Scientist: A tyrosine on a loop, next to helices carrying a tryptophan and several arginines, marks this site on a MarR family transcriptional regulator from Staphylococcaceae.

The target sequence is: MADKDLIISIEKSIRYISVHVRAHGREILNEYEISPPQFVALQWVGDKEGITIGELSNRMYLAHSTTTDIVDKLENLQLIRRYKSEKDKRLVLVEMEPKGKEIIRKVIDKRISYIRDITAHLDEEQMIMLPELLESILRESEKLTHG

The starting minibinder, 94 residues long, is: EREEELEKLQKAMYALAAKKASSSSSSSSEDAARAFFLVELFEDIYEFLESDPSSEDGKDEIIELLEDMVESASKRGDDDLVEFLKGLLDLARQ

Predicted starting complex, target first:
Amino acid sequence: MADKDLIISIEKSIRYISVHVRAHGREILNEYEISPPQFVALQWVGDKEGITIGELSNRMYLAHSTTTDIVDKLENLQLIRRYKSEKDKRLVLVEMEPKGKEIIRKVIDKRISYIRDITAHLDEEQMIMLPELLESILRESEKLTHG
Amino acid sequence: EREEELEKLQKAMYALAAKKASSSSSSSSEDAARAFFLVELFEDIYEFLESDPSSEDGKDEIIELLEDMVESASKRGDDDLVEFLKGLLDLARQ
């Protein structure tokens, strides 16, 4: 069984590495003048194709008017667009534009580059083992969340 | 110290996200996604507050956002989230 000190070390390492990875991806946001709430909204729009502003406001814990202001800003930047639902033309949906997808991709690429940098000192055996161990833990975490 | 308070808030945020991810059985995939995006929102705001304390325009915007989030969480009866957001709001006002 794992030593308690080992579990504490794993928890701290996962938490801080996650913070650092996100911080490096955030450097891309500075180039596009996108605020943190705007980026979170953009990610939600990308995560669920065809989201309403009401759904977005619920997920972000914001008032509908505040969320509308965020959506307006993202639309003015040509990162998202509004359209009418085919099923219910009274519903206005939001979807990501190619420029918005490109920003998400650049953020992900920056995060991957950072992961490459911090793992560069690992030898070949460690590089093979690390993703296997992480994927194993991730699968168990997903089972507990859904179970 | 400020760094210690930030670490405490970070730990509290992860605990809150984990609690939300595990507490709803009927729509667990959406609740888990919401918990993860809550973590991302917090860390993006946290990094913004860390990057430049002299950026008054961004600071005021974040304070207004957090005040709106507190009100929305209060209307939903999410007391744990309200307590966490108020802690973050207090930090932002420093």

What are the comparisons based on?

Colleague: Every structure and every effect comes from computational prediction, with nothing measured. Each mutant is compared with the baseline, the best design so far, and its substitutions are kept only if it does better.

Scientist: Does E30D/F37Y/L81M make this a weaker binder?

Colleague: A stronger one, by prediction, and it becomes the baseline. The starting design has no reliable placement on the target. Now the binder's Tyr37, on helix 2, lies against the target's Gln43, Trp44 and Asp47. Met81, on helix 4, meets the target's loop residue Tyr61, and Asp30 grazes its Arg59. The three arrive together, so none can take the credit alone.

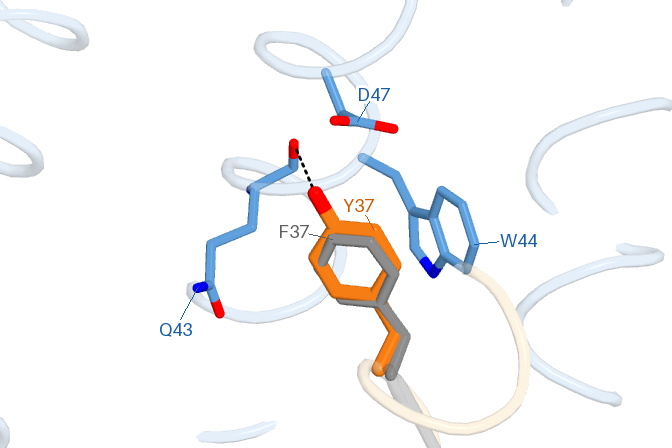
F37Y beside the target's Gln43, Trp44 and Asp47, with the old side chain gray, the new one orange and target residues blue. Each close-up shows one of several predicted models, with close polar atoms joined by dashes; a bond that most other predictions lack is treated as absent in the text.

Scientist: If Y37V/E40Q/R76V were built, would it beat the baseline?

Colleague: Probably not; it is predicted to fall short, and its placement becomes uncertain. It gives up the Tyr37 ring, Glu40's salt bridge to the target's Arg111, and Arg76's contacts with the target's Ser57, Asn58 and Tyr61. Which loss matters is unresolved.

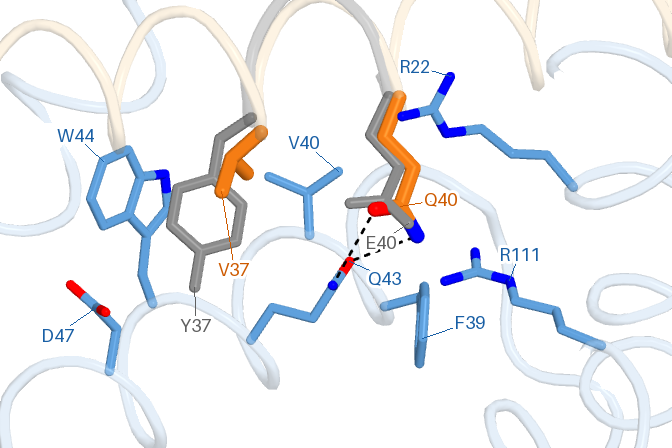
E40Q and Y37V near the target's Gln43, Trp44, Asp47 and Arg111.

Scientist: Good or bad for binding: D68G?

Colleague: Neither, in the model. Asp68, on helix 3, rests against the target's Leu62 and hydrogen bonds to Thr66 and the Ala63 backbone, whereas glycine only brushes Tyr61. Those bonds seem dispensable, though a new salt bridge from the binder's Glu7 to the target's Arg15 may compensate.

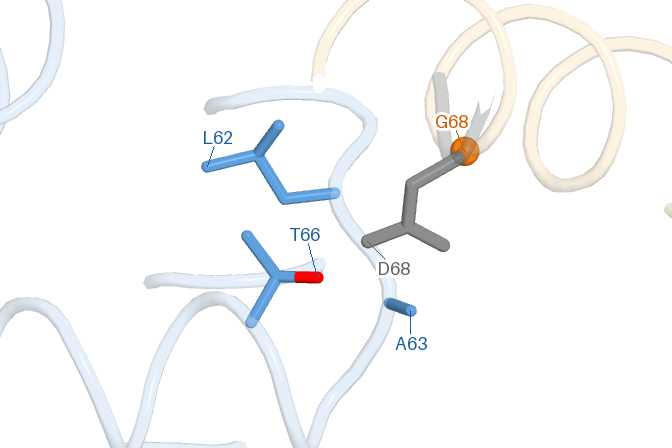
D68G with the target's Leu62, Ala63 and Thr66.

Scientist: Does Q10M/E43W/M69S compromise binding?

Colleague: Yes, severely, according to the prediction, and no dependable pose remains. The binder's Gln10 has only slight contacts to lose, but Glu43 pairs with the target's Arg22, and Met69 covers its Tyr61 and Leu62. A bulky tryptophan or the lost nonpolar cover could each be responsible.

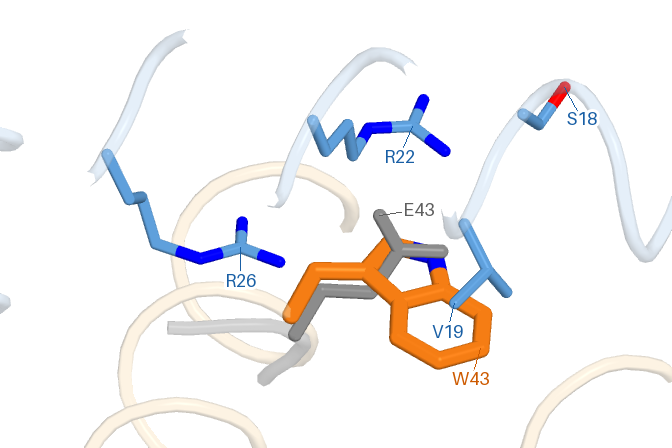
E43W among the target's Ser18, Val19, Arg22 and Arg26.

Scientist: Is the A33K mutant a weaker binder?

Colleague: No, it is predicted to be stronger, so Lys33 joins the baseline. Alanine on helix 2 hardly reaches the target's Trp44, while lysine lies against it, plausibly using its long hydrocarbon stem. The binder's Arg34 also gains a hydrogen bond to the target's Arg59 backbone.

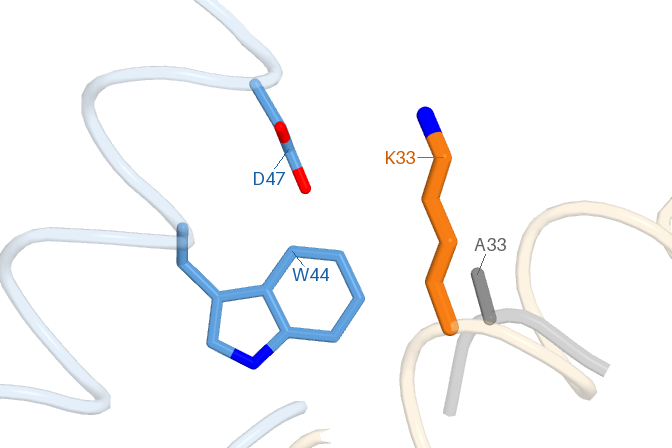
A33K beside the target's Trp44 and Asp47.

Scientist: Would R76M outdo that baseline?

Colleague: Probably not; they come out even in the prediction. Methionine drops the arginine's hydrogen bond to the target's Asn58 but stays against Tyr61. That suggests an uncharged chain alongside the ring is enough at this spot on helix 3.

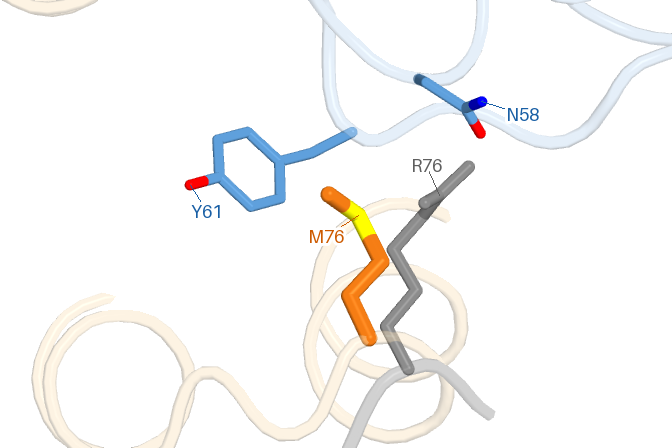
R76M with the target's Asn58 and Tyr61.

Scientist: Is L65K good or bad for binding?

Colleague: Very bad, as modelled. Leu65, on helix 3, sits against the target's Pro37 and Leu62, and lysine leaves them for Thr66 and Ile70. The likely reason is that this nonpolar patch offers a charged tip no partner.

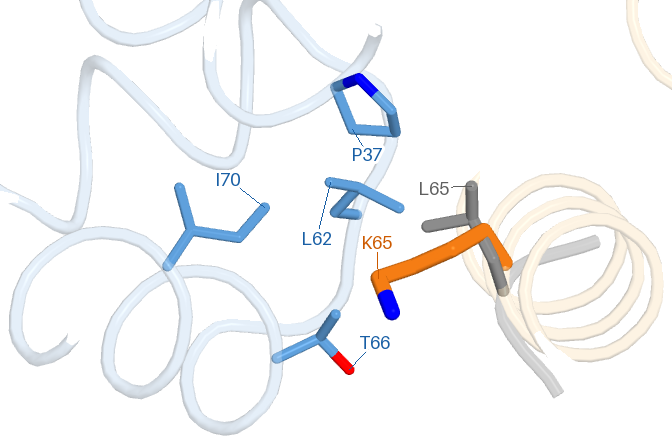
L65K among the target's Pro37, Leu62, Thr66 and Ile70.

Scientist: Does E40D/E43A/A73Q cost anything against the baseline?

Colleague: Yes, predicted binding drops. Asp40 keeps the salt bridge to the target's Arg111 and adds one to Arg22, while Ala43 loses its charge pairing with Arg22. Gln73 still touches the target's Tyr61, but with more bulk than alanine. Several contacts elsewhere disappear, and no single substitution can be blamed.

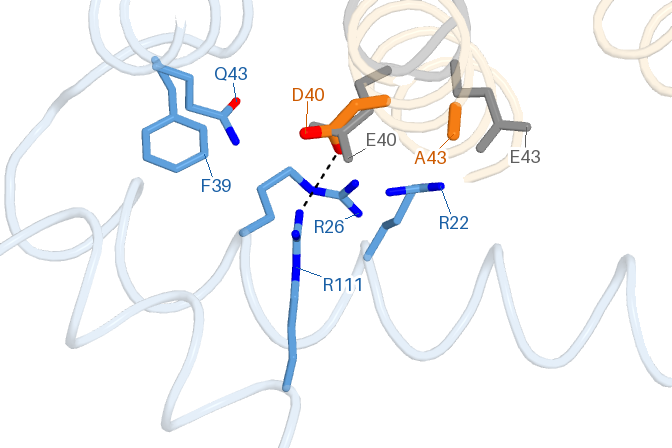
E40D and E43A near the target's Arg22, Arg26 and Arg111.

Scientist: Might A21L/E40G/E43A weaken the binder?

Colleague: It is predicted to be equivalent. The binder's Leu21, like the alanine before it, merely skims the target's C-terminal end. Both glutamates lose their salt bridges, to the target's Arg111 and Arg22, so those pairings appear optional, unless Gln10's new hydrogen bond to the target's Arg15 offsets them. It also makes E43A a less likely cause of the previous drop.

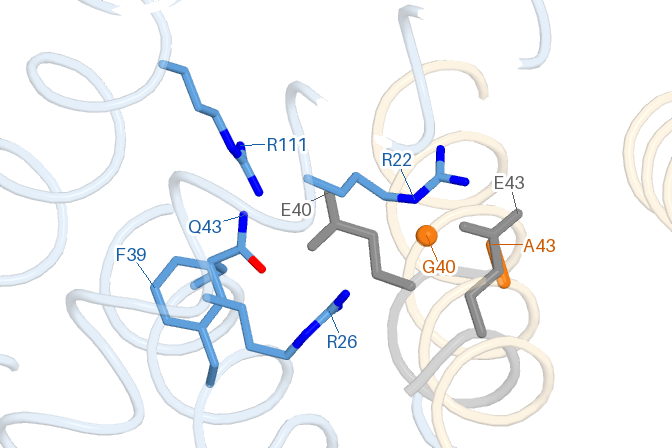
E40G and E43A near the target's Arg22, Arg26 and Arg111.

Scientist: Assuming Y37L were made, would it beat the baseline?

Colleague: Probably not; the model has them level. Leucine keeps contact with the target's Gln43 and Trp44 but loses tyrosine's hydrogen bond to Asp47. A sizeable nonpolar side chain seems sufficient here.

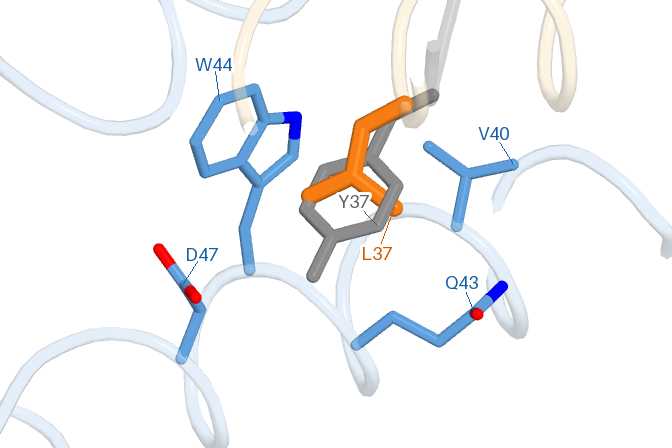
Y37L with the target's Val40, Gln43, Trp44 and Asp47.

Scientist: Good or bad: K33R?

Colleague: Neither, by prediction. Arginine stays against the target's Trp44 and adds a salt bridge to Asp47, while the binder's Arg34 loses its contacts with the Arg59 backbone and Tyr61. Reaching Trp44, which both long side chains do, may be what counts.

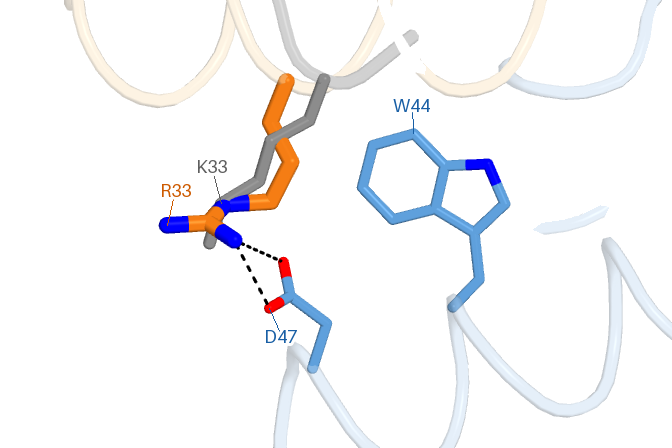
K33R beside the target's Trp44 and Asp47.

Scientist: Does A73I compromise binding?

Colleague: Yes, in the prediction it does. Both residues touch the target's Tyr61, but with isoleucine the binder's Ser72 and Asp78 lose their contacts with that tyrosine, and Arg76 no longer rests on the target's Asn58. Extra bulk probably crowds the ring's seat, which would also fit the mutant carrying A73Q.

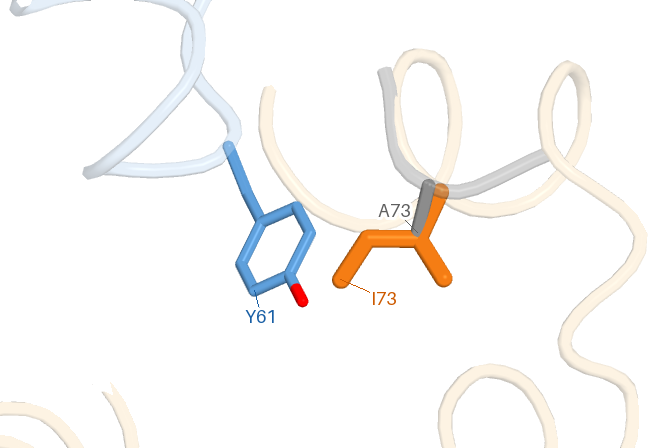
A73I against the target's Tyr61.

Scientist: Is A21V/L38M/A73G a weaker binder?

Colleague: Not weaker, just equivalent in the model. Val21 meets the target's Thr145, Met38 trades the target's Tyr61 for Met60, and Gly73 keeps only a faint contact with Tyr61. In this combination at least, shrinking the binder's position 73 is tolerated.

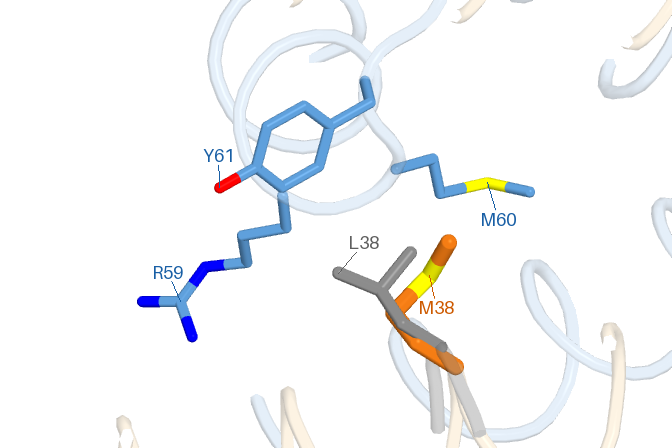
L38M near the target's Arg59, Met60 and Tyr61.

Scientist: Would D78M come out ahead of the baseline?

Colleague: Probably not; it is expected to bind less well. Asp78, in a binder loop, hydrogen bonds to the target's Tyr61. Methionine still touches the ring but cannot replace that bond, and the binder's Ala73 loses contact too. Although the binder's Lys20 picks up a bond to Tyr61, the aspartate seems better at positioning it.

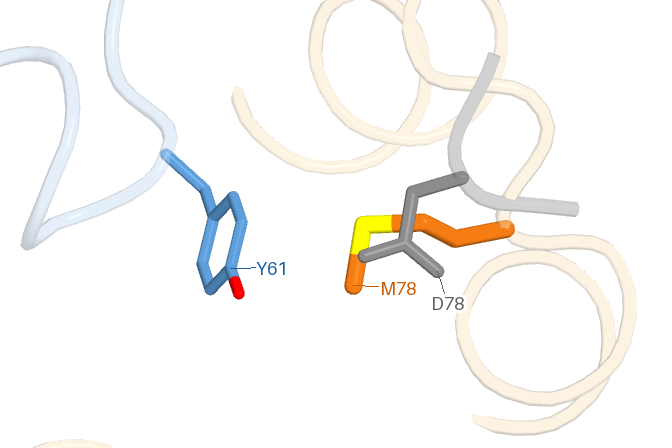
D78M beside the target's Tyr61.

Scientist: Good or bad for binding: R34K/E43M/R76M?

Colleague: Neither, as computed. Lys34 keeps arginine's contacts with the target's Trp44, Arg59 and Tyr61 but drops its hydrogen bonds to the target backbone. Met43 lies along the target's Arg22 without a salt bridge, and Met76 stays on Tyr61. Preserving the packing appears to be enough.

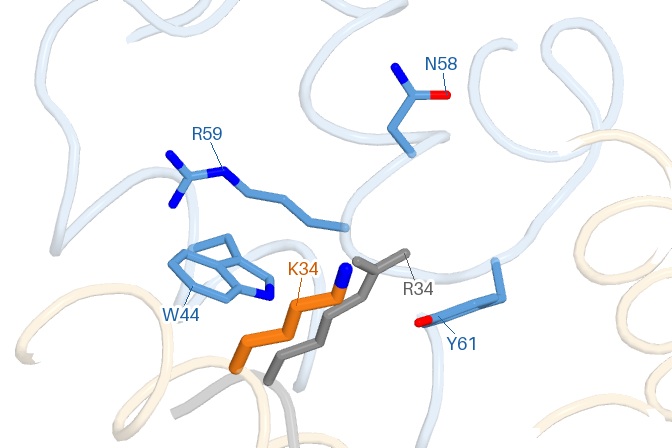
R34K among the target's Trp44, Asn58, Arg59 and Tyr61.

Scientist: Does M69Q compromise binding relative to the baseline?

Colleague: Yes, the predicted loss is large. Met69, on helix 3, lies across the target's Tyr61 and Leu62. Glutamine still touches Leu62, but swaps the packing against Tyr61 for a hydrogen bond to its backbone, and the whole binder shifts. This position seems to need a nonpolar side chain, consistent with the steep fall of the mutant containing M69S.

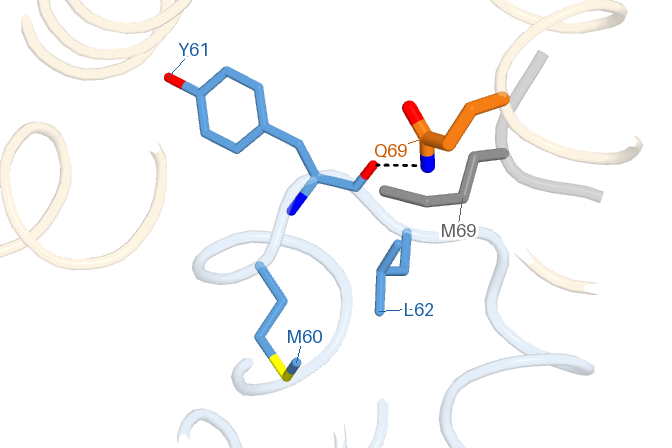
M69Q with the target's Met60, Tyr61 and Leu62.

Scientist: Does D30I make for a weaker binder?

Colleague: No, the prediction is about the same. Asp30, on helix 2, forms a salt bridge with the target's Arg59, while isoleucine only grazes Arg59 and Trp44. That charge pair apparently adds little.

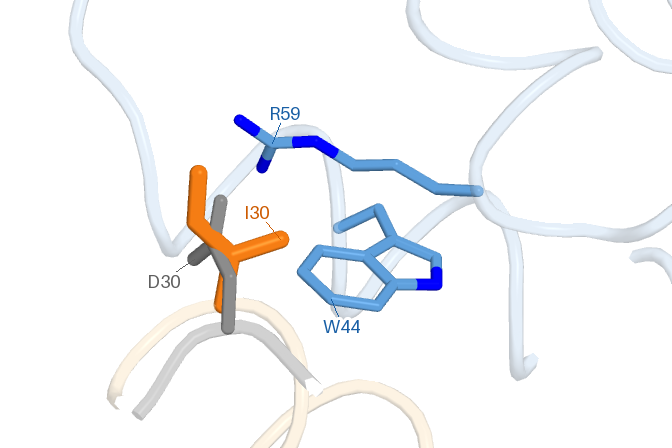
D30I near the target's Trp44 and Arg59.

Scientist: If D44Y were built, would it beat the baseline?

Colleague: Most likely, by a wide predicted margin, and it is kept. The binder's Asp44, on helix 2, touches the target's Pro36 and pairs with Arg26. Tyrosine gives up that salt bridge and lies against both Pro36 and Pro37. Aromatic rings stack well on prolines, which plausibly explains the gain, though contacts around the binder's Arg34 also rearrange.

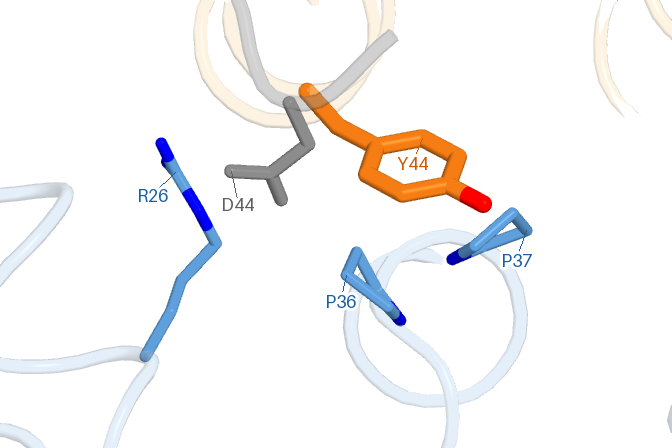
D44Y with the target's Arg26, Pro36 and Pro37.

Scientist: Which design is best overall?

Colleague: That one, carrying E30D/A33K/F37Y/D44Y/L81M. It is predicted to bind far better than the start, with a confidently modelled interface.

Its sequence is: EREEELEKLQKAMYALAAKKASSSSSSSSDDAKRAFYLVELFEYIYEFLESDPSSEDGKDEIIELLEDMVESASKRGDDDMVEFLKGLLDLARQ

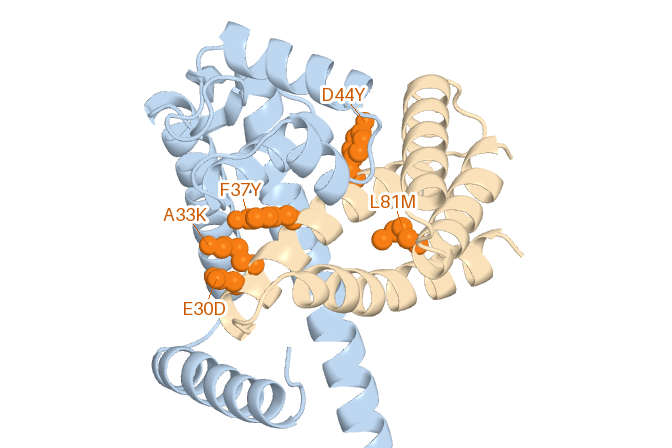
The final complex, with the target pale blue, the binder pale orange and side chains that differ from the start as orange spheres.

Scientist: So what does this target want from a binder?

Colleague: The predictions favor nonpolar cover in three places. At the target's Pro36 and Pro37, they favor tyrosine at binder position 44. At the target's Trp44, they favor lysine or arginine at 33, with tyrosine or leucine at 37. Around the target's Tyr61 and Leu62, they favor leucine at 65, methionine at 69, a small residue at 73 and a hydrogen-bonding aspartate at 78.

The binder's acids at 30, 40 and 43 complement the target's arginines but appear replaceable, as do the hydrogen bonds from 34, 68 and 76. What the predictions argue against is a charge at 65, a polar side chain at 69, bulk at 73, and trading away the aspartate that holds the target's Tyr61.